The binder in this example covers an exposed β-strand and the neighboring loops of a Eubacteriales protein annotated as a cell division protein FtsQ/DivIB C-terminal domain-containing protein. The surface mixes hydrophobic and aromatic side chains with charged ones, many of them acidic.

The target sequence is: MDIYITGINSADIIVYEKSVVGCVKYMSSYMYFDKDGIVVESSNNFLEGIPLIDGLDFGRVVLYEKLPISNENVFDQMLDITQVLVGNDITVDKITISSDNNITLYIGDIEVYLGDSKELNGKIGELRDMWEKIKGLSGILYLDNYNPLNENTTYTFKKR

The starting design, a 66-residue minibinder, is: SLSFLEVEIRVPGEPEPLAVLDIFPSGKVVLRLRGGPPVVLQLTPEQVRELIRALRELAEEIRRRQ

All structures here are computed, and every change in binding reflects a model's prediction about the interface, with nothing measured.

Start with the backbone. In the binder's first strand, Leu2, Phe4, Glu6, Glu8 and Arg10 form main-chain hydrogen bonds with the target's Val20, Lys18, Tyr16, Ile14 and Asp12, respectively, joining the proteins in an antiparallel sheet. Other parts of the binder reach the target's Val40, Glu41 and Tyr64. Each mutant is made from the current lead and compared with it, beginning with the starting design. Substitutions always refer to the binder.

Consider V11H/F24W. Val11, in a loop, grazes the target's Ser10, while Phe24, in the second strand, rests on the target's Val40. The change is predicted to be neutral for binding, so the lead stays. His11 donates a hydrogen bond to the Ser10 backbone and Trp24 keeps the Val40 contact, but the binder's Phe4 loses touch with the target's Asp34, and its Lys28 loses a hydrogen bond to Tyr64. Gains and losses may simply cancel.

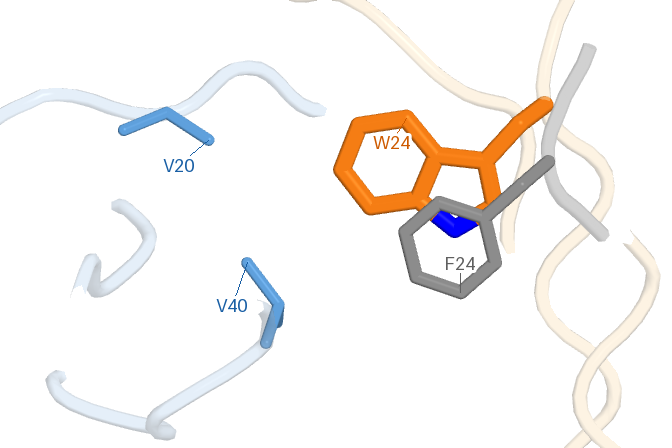
F24W is shown near Val20 and Val40, with the old side chain gray, the new one orange and the target's residues blue. Throughout, dashed lines are the polar contacts of just the one model drawn; only those that persist from model to model count as bonds in the text.

Next is E6L/R10K, both in the first strand. Glu6 lies against the target's Tyr16 and forms a salt bridge with Lys18, although it also sits near the like charges of Asp34 and Asp36. Arg10 pairs with Asp12 through its backbone. For binding to the target, this mutant is predicted to be harmful. The model cannot place it reliably, so there are no new contacts to read. Leucine cannot form the salt bridge, a plausible cause, though Lys10 may contribute.

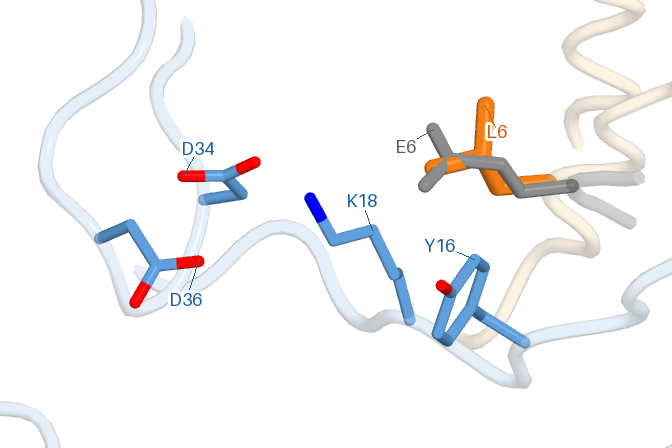
E6L is shown with the target's Tyr16, Lys18, Asp34 and Asp36.

S3L/E6D keeps the charge that faces Lys18 and enlarges Ser3, which only brushes the target's Glu17, Lys18 and Ser19. With these substitutions in place, the binder is expected to underperform the current lead. Its position on the target is uncertain. Aspartate is a methylene shorter than glutamate and favors strands less, so charge alone may not suffice, but Leu3 could also be responsible.

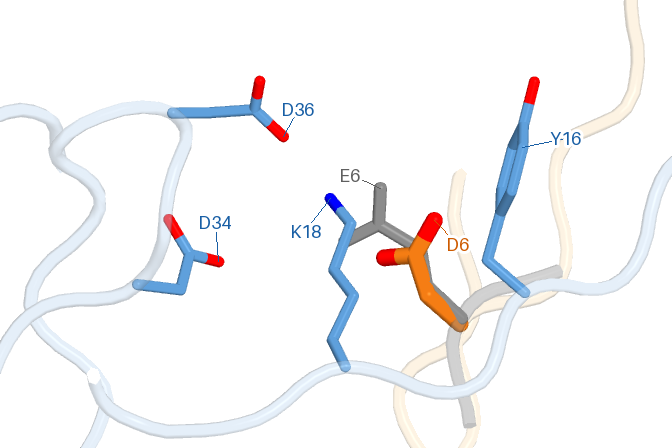
E6D is shown beside the target's Tyr16, Lys18, Asp34 and Asp36.

E6R/R10E reverses the charges of Glu6, near the target's Lys18, Asp34 and Asp36, and of Arg10, opposite Asp12. The computed verdict is a probable loss in affinity, and no dependable complex emerges. Arg6 might complement the aspartates, but it would face the positive Lys18, while Glu10 would bring an acid toward Asp12.

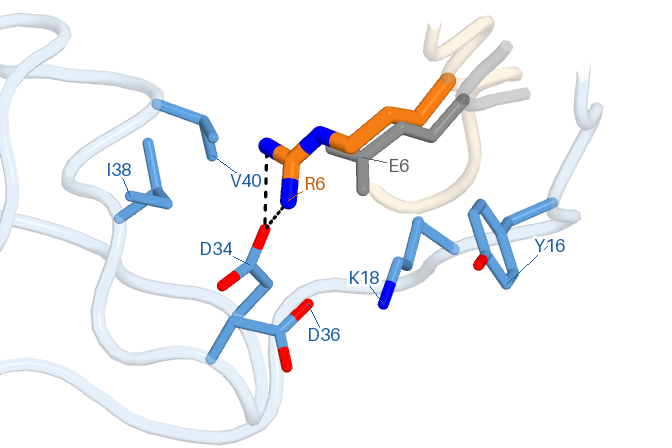
E6R is shown among the target's Tyr16, Lys18, Asp34, Asp36, Ile38 and Val40.

E6I/R32Y replaces Lys18's salt-bridge partner with a β-branched residue, and puts a ring at third-strand Arg32, which lightly touches the target's Ile38 and Tyr64. The current lead is predicted to remain the better binder. The mutant has no well-defined placement. Isoleucine generally suits strands, but that apparently cannot offset the missing charge, the new tyrosine, or both.

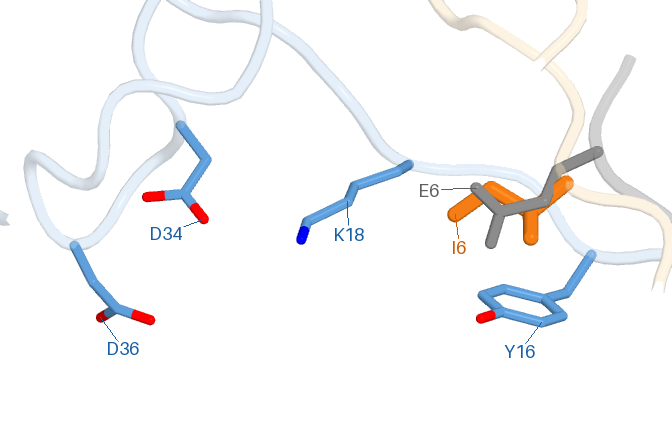
E6I is shown with the target's Tyr16, Lys18, Asp34 and Asp36.

E6I/L58A combines the same substitution opposite Lys18 with a trimming of Leu58, a helix residue that contacts the target's Ile13. The change is predicted to hurt binding, again without a trustworthy pose. Alanine would give up much of leucine's reach. Still, notice the pattern: leucine, aspartate, arginine and isoleucine at position 6 all accompany predicted losses. None appears alone, so the importance of glutamate is an inference from what these mutants share.

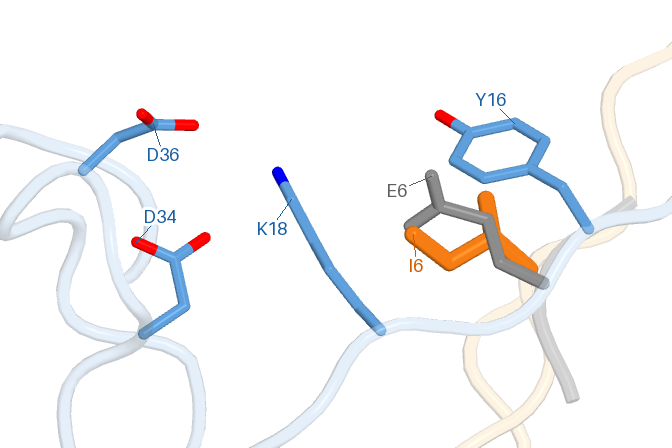
E6I is shown facing the target's Tyr16, Lys18, Asp34 and Asp36.

F24Y/P38S alters Phe24, on the target's Val40, and Pro38, a loop residue lying against the target's Tyr64. The modelled effect on binding is harmful, and the binder's location becomes unclear. Proline stiffens a loop and packs well on aromatic rings, whereas serine is flexible and polar. Since position 24 accepted tryptophan earlier, Ser38 is a reasonable suspect, although tyrosine's hydroxyl is not ruled out.

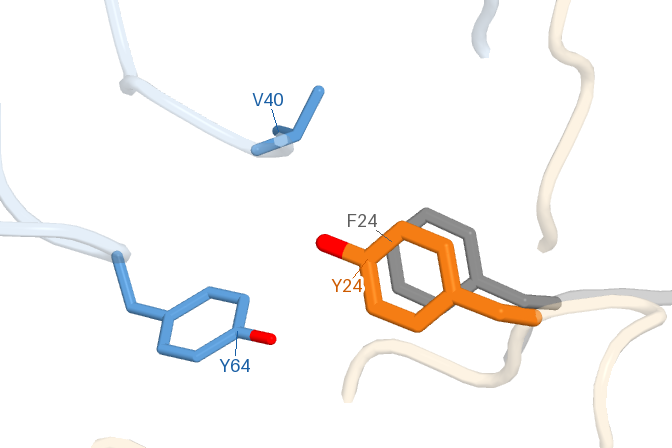
F24Y is shown with the target's Val40 and Tyr64.

Now take L2M/V48A. Leu2 contacts the target's Val20, Glu41 and Leu47, while Val48, in the helix, makes no lasting contact. With this pair in place, the binder is predicted to outperform the current lead, and it becomes the new lead. Met2 keeps the backbone bond and the packing with Val20, and still touches Glu41, but leaves Leu47. Ala48 stays off the target. Elsewhere, the binder's Leu5 gains contact with Val15, and Lys28 bonds to the target's Val40 backbone. Flexible methionine may let the strand settle better, or alanine may favor the helix; the pair cannot be separated.

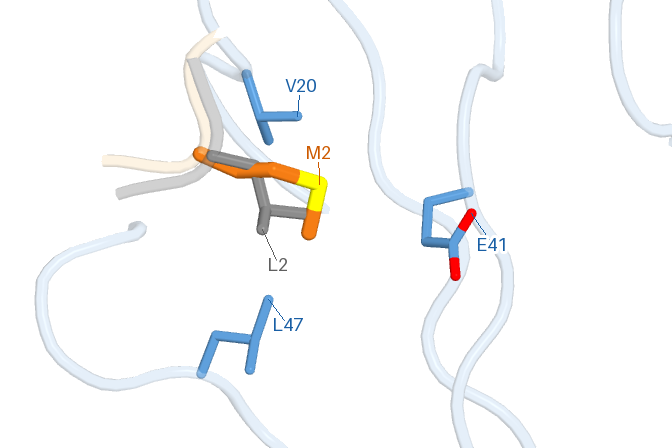
L2M is shown with the target's Val20, Glu41 and Leu47.

In L5F/G36R, Leu5 lies across the target's Val15 and Glu17, and Gly36 is a loop residue without a regular partner. The prediction is a probable loss in affinity. Phe5 keeps Glu17 but loses Val15, and Arg36 finds no partner either. The binder's Gln42 picks up Tyr64, but Pro38 leaves it, and Lys28 loses its links to the target's Val40 and Glu41. A rigid ring may fit poorly where leucine fits well, or replacing glycine may reshape the loop.

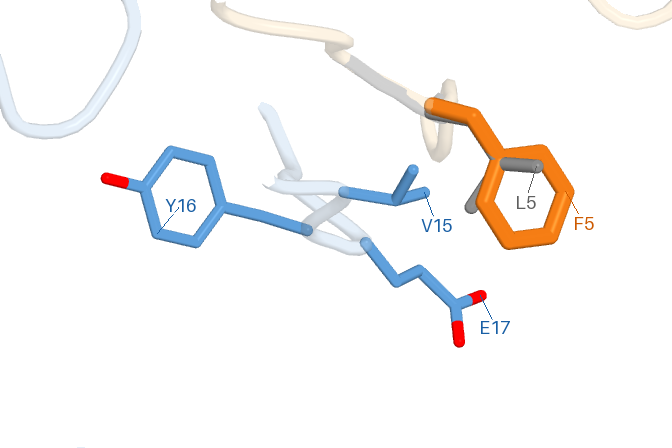
L5F is shown against the target's Val15, Tyr16 and Glu17.

R32L/P38K changes two neighbors of the target's Tyr64: Arg32 skims it and Pro38 rests on it. The current lead is expected to be the better binder by a wide margin. The model offers no reliable arrangement for the mutant. Both positions have now changed in two unfavorable mutants each, suggesting that arginine's charge, proline's rigidity, or both help to seat this side of the binder.

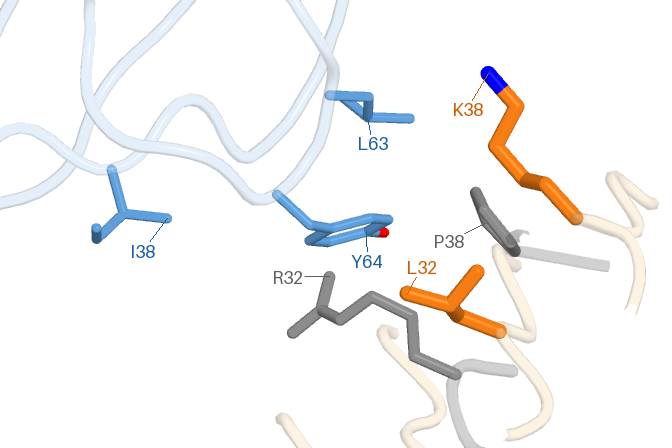
P38K and R32L are shown near the target's Ile38, Leu63 and Tyr64.

Turn to L18R/K28L. Leu18, in the second strand, has no persistent target contact. Lys28, in the third, forms a salt bridge with Glu41 and a hydrogen bond to the target's Val40 backbone. The change is predicted to help binding and is carried forward. Leu28 now lies against the target's Asn45 and Leu47, while Arg18 stays out of contact. The interface also shifts: Met2 moves from the target's Val20 side chain to Ile50, Phe4 takes up Val20, and Glu6 is no longer close to Asp34 and Asp36. The binder's Asp22 does approach the like-charged Glu41. Hydrophobic packing plausibly outweighs the lost polar bonds, though Arg18 may act indirectly.

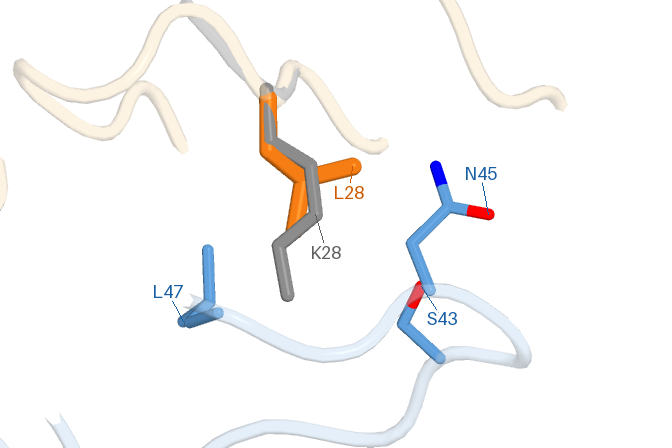
K28L is shown with the target's Ser43, Asn45 and Leu47, the old binder laid onto the new pose.

P45R/Q47E changes two helix residues, neither in steady contact with the target. For binding, the pair is predicted to be beneficial, and this mutant becomes the current lead. Arg45 just reaches the target's Glu48, and Glu47 has no partner. Attraction between Arg45 and Glu48 could contribute, but such slight contact does not explain the gain.

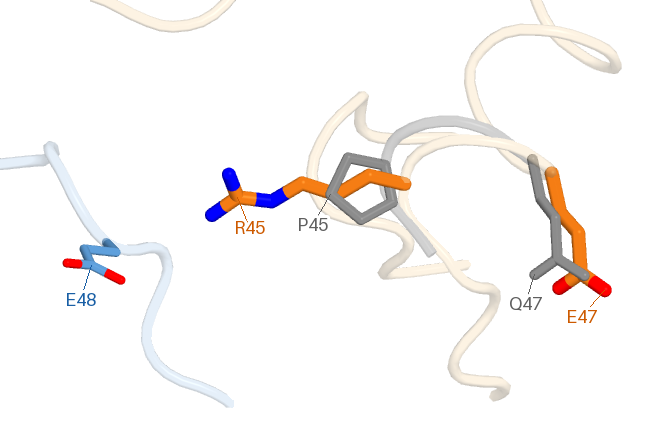
P45R and Q47E are shown with the target's Glu48.

V20I/L21I acts on the second strand, where the binder's Val20 grazes the target's Tyr64 and Leu21 has no stable contact. With both in place, the binder is expected to match the current lead, which is retained. Ile20 presses more fully on Tyr64 and Ile21 remains off the target, while the binder's Val7 loses Val15. One small packing gain may offset one small loss.

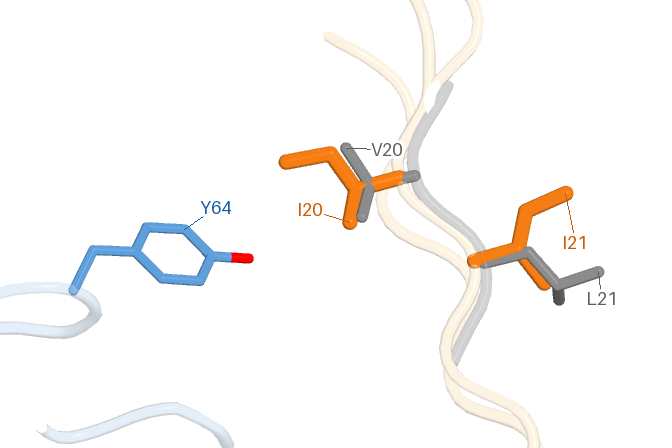
V20I and L21I are shown with the target's Tyr64.

L33P/R53E changes a third-strand residue and a helix residue, neither holding a target contact. The prediction is probably no real difference in affinity, and the lead is unchanged. The new residues also stay clear of the target, which may explain why. Proline usually disrupts strands, however, and a neutral interface prediction says little about folding stability.

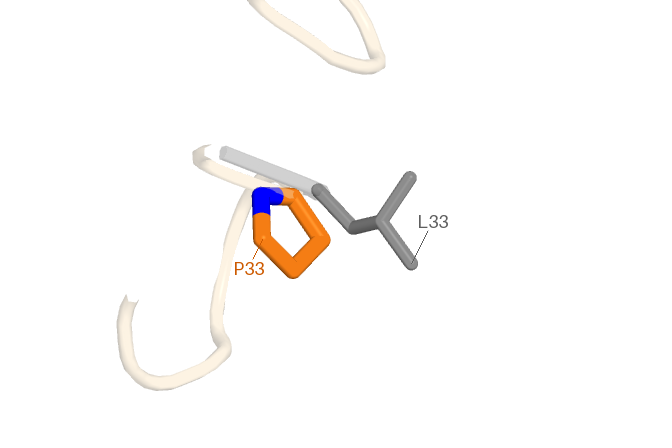
L33P is shown with no target residue close enough to draw.

V20I/T44S returns to the valine that brushes the target's Tyr64, together with Thr44, a loop residue without a steady contact. The current lead is predicted to be matched, so it stays. Ile20 again meets Tyr64, and Ser44 gains no partner. Two mutants now suggest that this extra packing adds little.

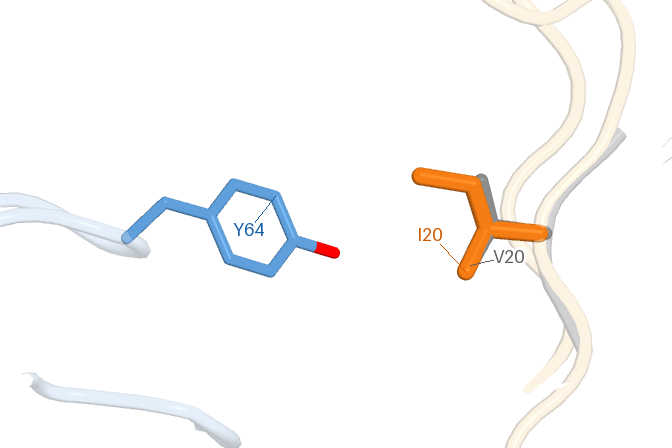
V20I is shown next to the target's Tyr64.

L5Y/P12L changes Leu5, on the target's Val15 and Glu17, and Pro12, a loop residue lightly touching Ser10, Ala11 and Asp12. The change is predicted to hurt binding severely, leaving no credible pose. As with phenylalanine, a ring at position 5 may fit badly, and losing proline could also loosen the loop after the pairing strand.

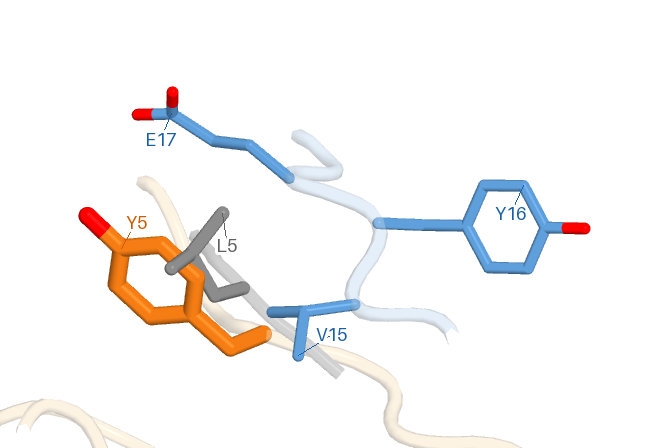
L5Y is shown with the target's Val15, Tyr16 and Glu17.

F4L/L5F exchanges neighboring side chains. Phe4 spreads across the target's Lys18, Ser19, Val20 and Val40, while Leu5 covers Val15 and Glu17. For binding, the exchange is predicted to be very harmful, and the complex cannot be modelled with confidence. Leucine probably covers less of the broad patch at position 4, and position 5 again carries a ring. Composition is unchanged, so placement is what matters here.

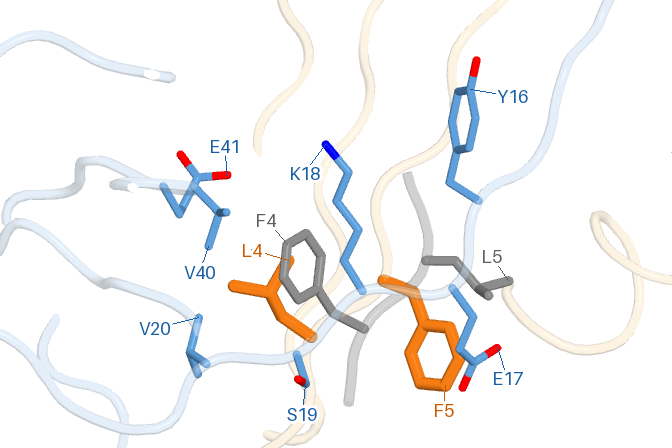
F4L and L5F are shown with the target's Tyr16, Glu17, Lys18, Ser19, Val20, Val40 and Glu41, the mutant laid onto the earlier design's pose.

The best design overall carries L2M/L18R/K28L/P45R/Q47E/V48A and is predicted, with a confidently modelled interface, to bind far better than the start.

Its sequence is: SMSFLEVEIRVPGEPEPRAVLDIFPSGLVVLRLRGGPPVVLQLTREEARELIRALRELAEEIRRRQ

The strand pairing survives in this model. The binder's Arg32 now forms a salt bridge with the target's Glu41, bonds to the Ser42 backbone and touches Leu63. From the helix, Arg56 pairs with the target's Glu17, and Ala59 contacts Val15.

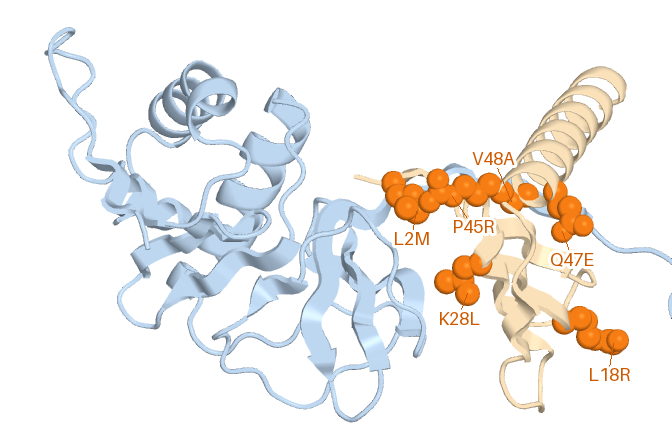
The whole final complex is shown with the target pale blue, the binder pale orange and the side chains that differ from the start as orange spheres.

So what does this target want? With the caution that every substitution came in a pair, the predictions favor a binder strand hydrogen-bonded along the target from Asp12 to Val20. On that strand, they favor flexible, hydrophobic methionine at position 2 against Leu47 and Ile50, phenylalanine at 4 over Val20 and Val40, leucine at 5 on Val15, and glutamate at 6 facing Lys18. Beside it, they favor an aromatic residue at 24, leucine at 28 against Asn45 and Leu47, and arginine at 32 near Glu41. Extra bulk at 20 appears to offer little. They disfavor rings at position 5, shrinking Phe4, and replacing Glu6, Arg32 or Pro38, and more tentatively altering Arg10 or Pro12.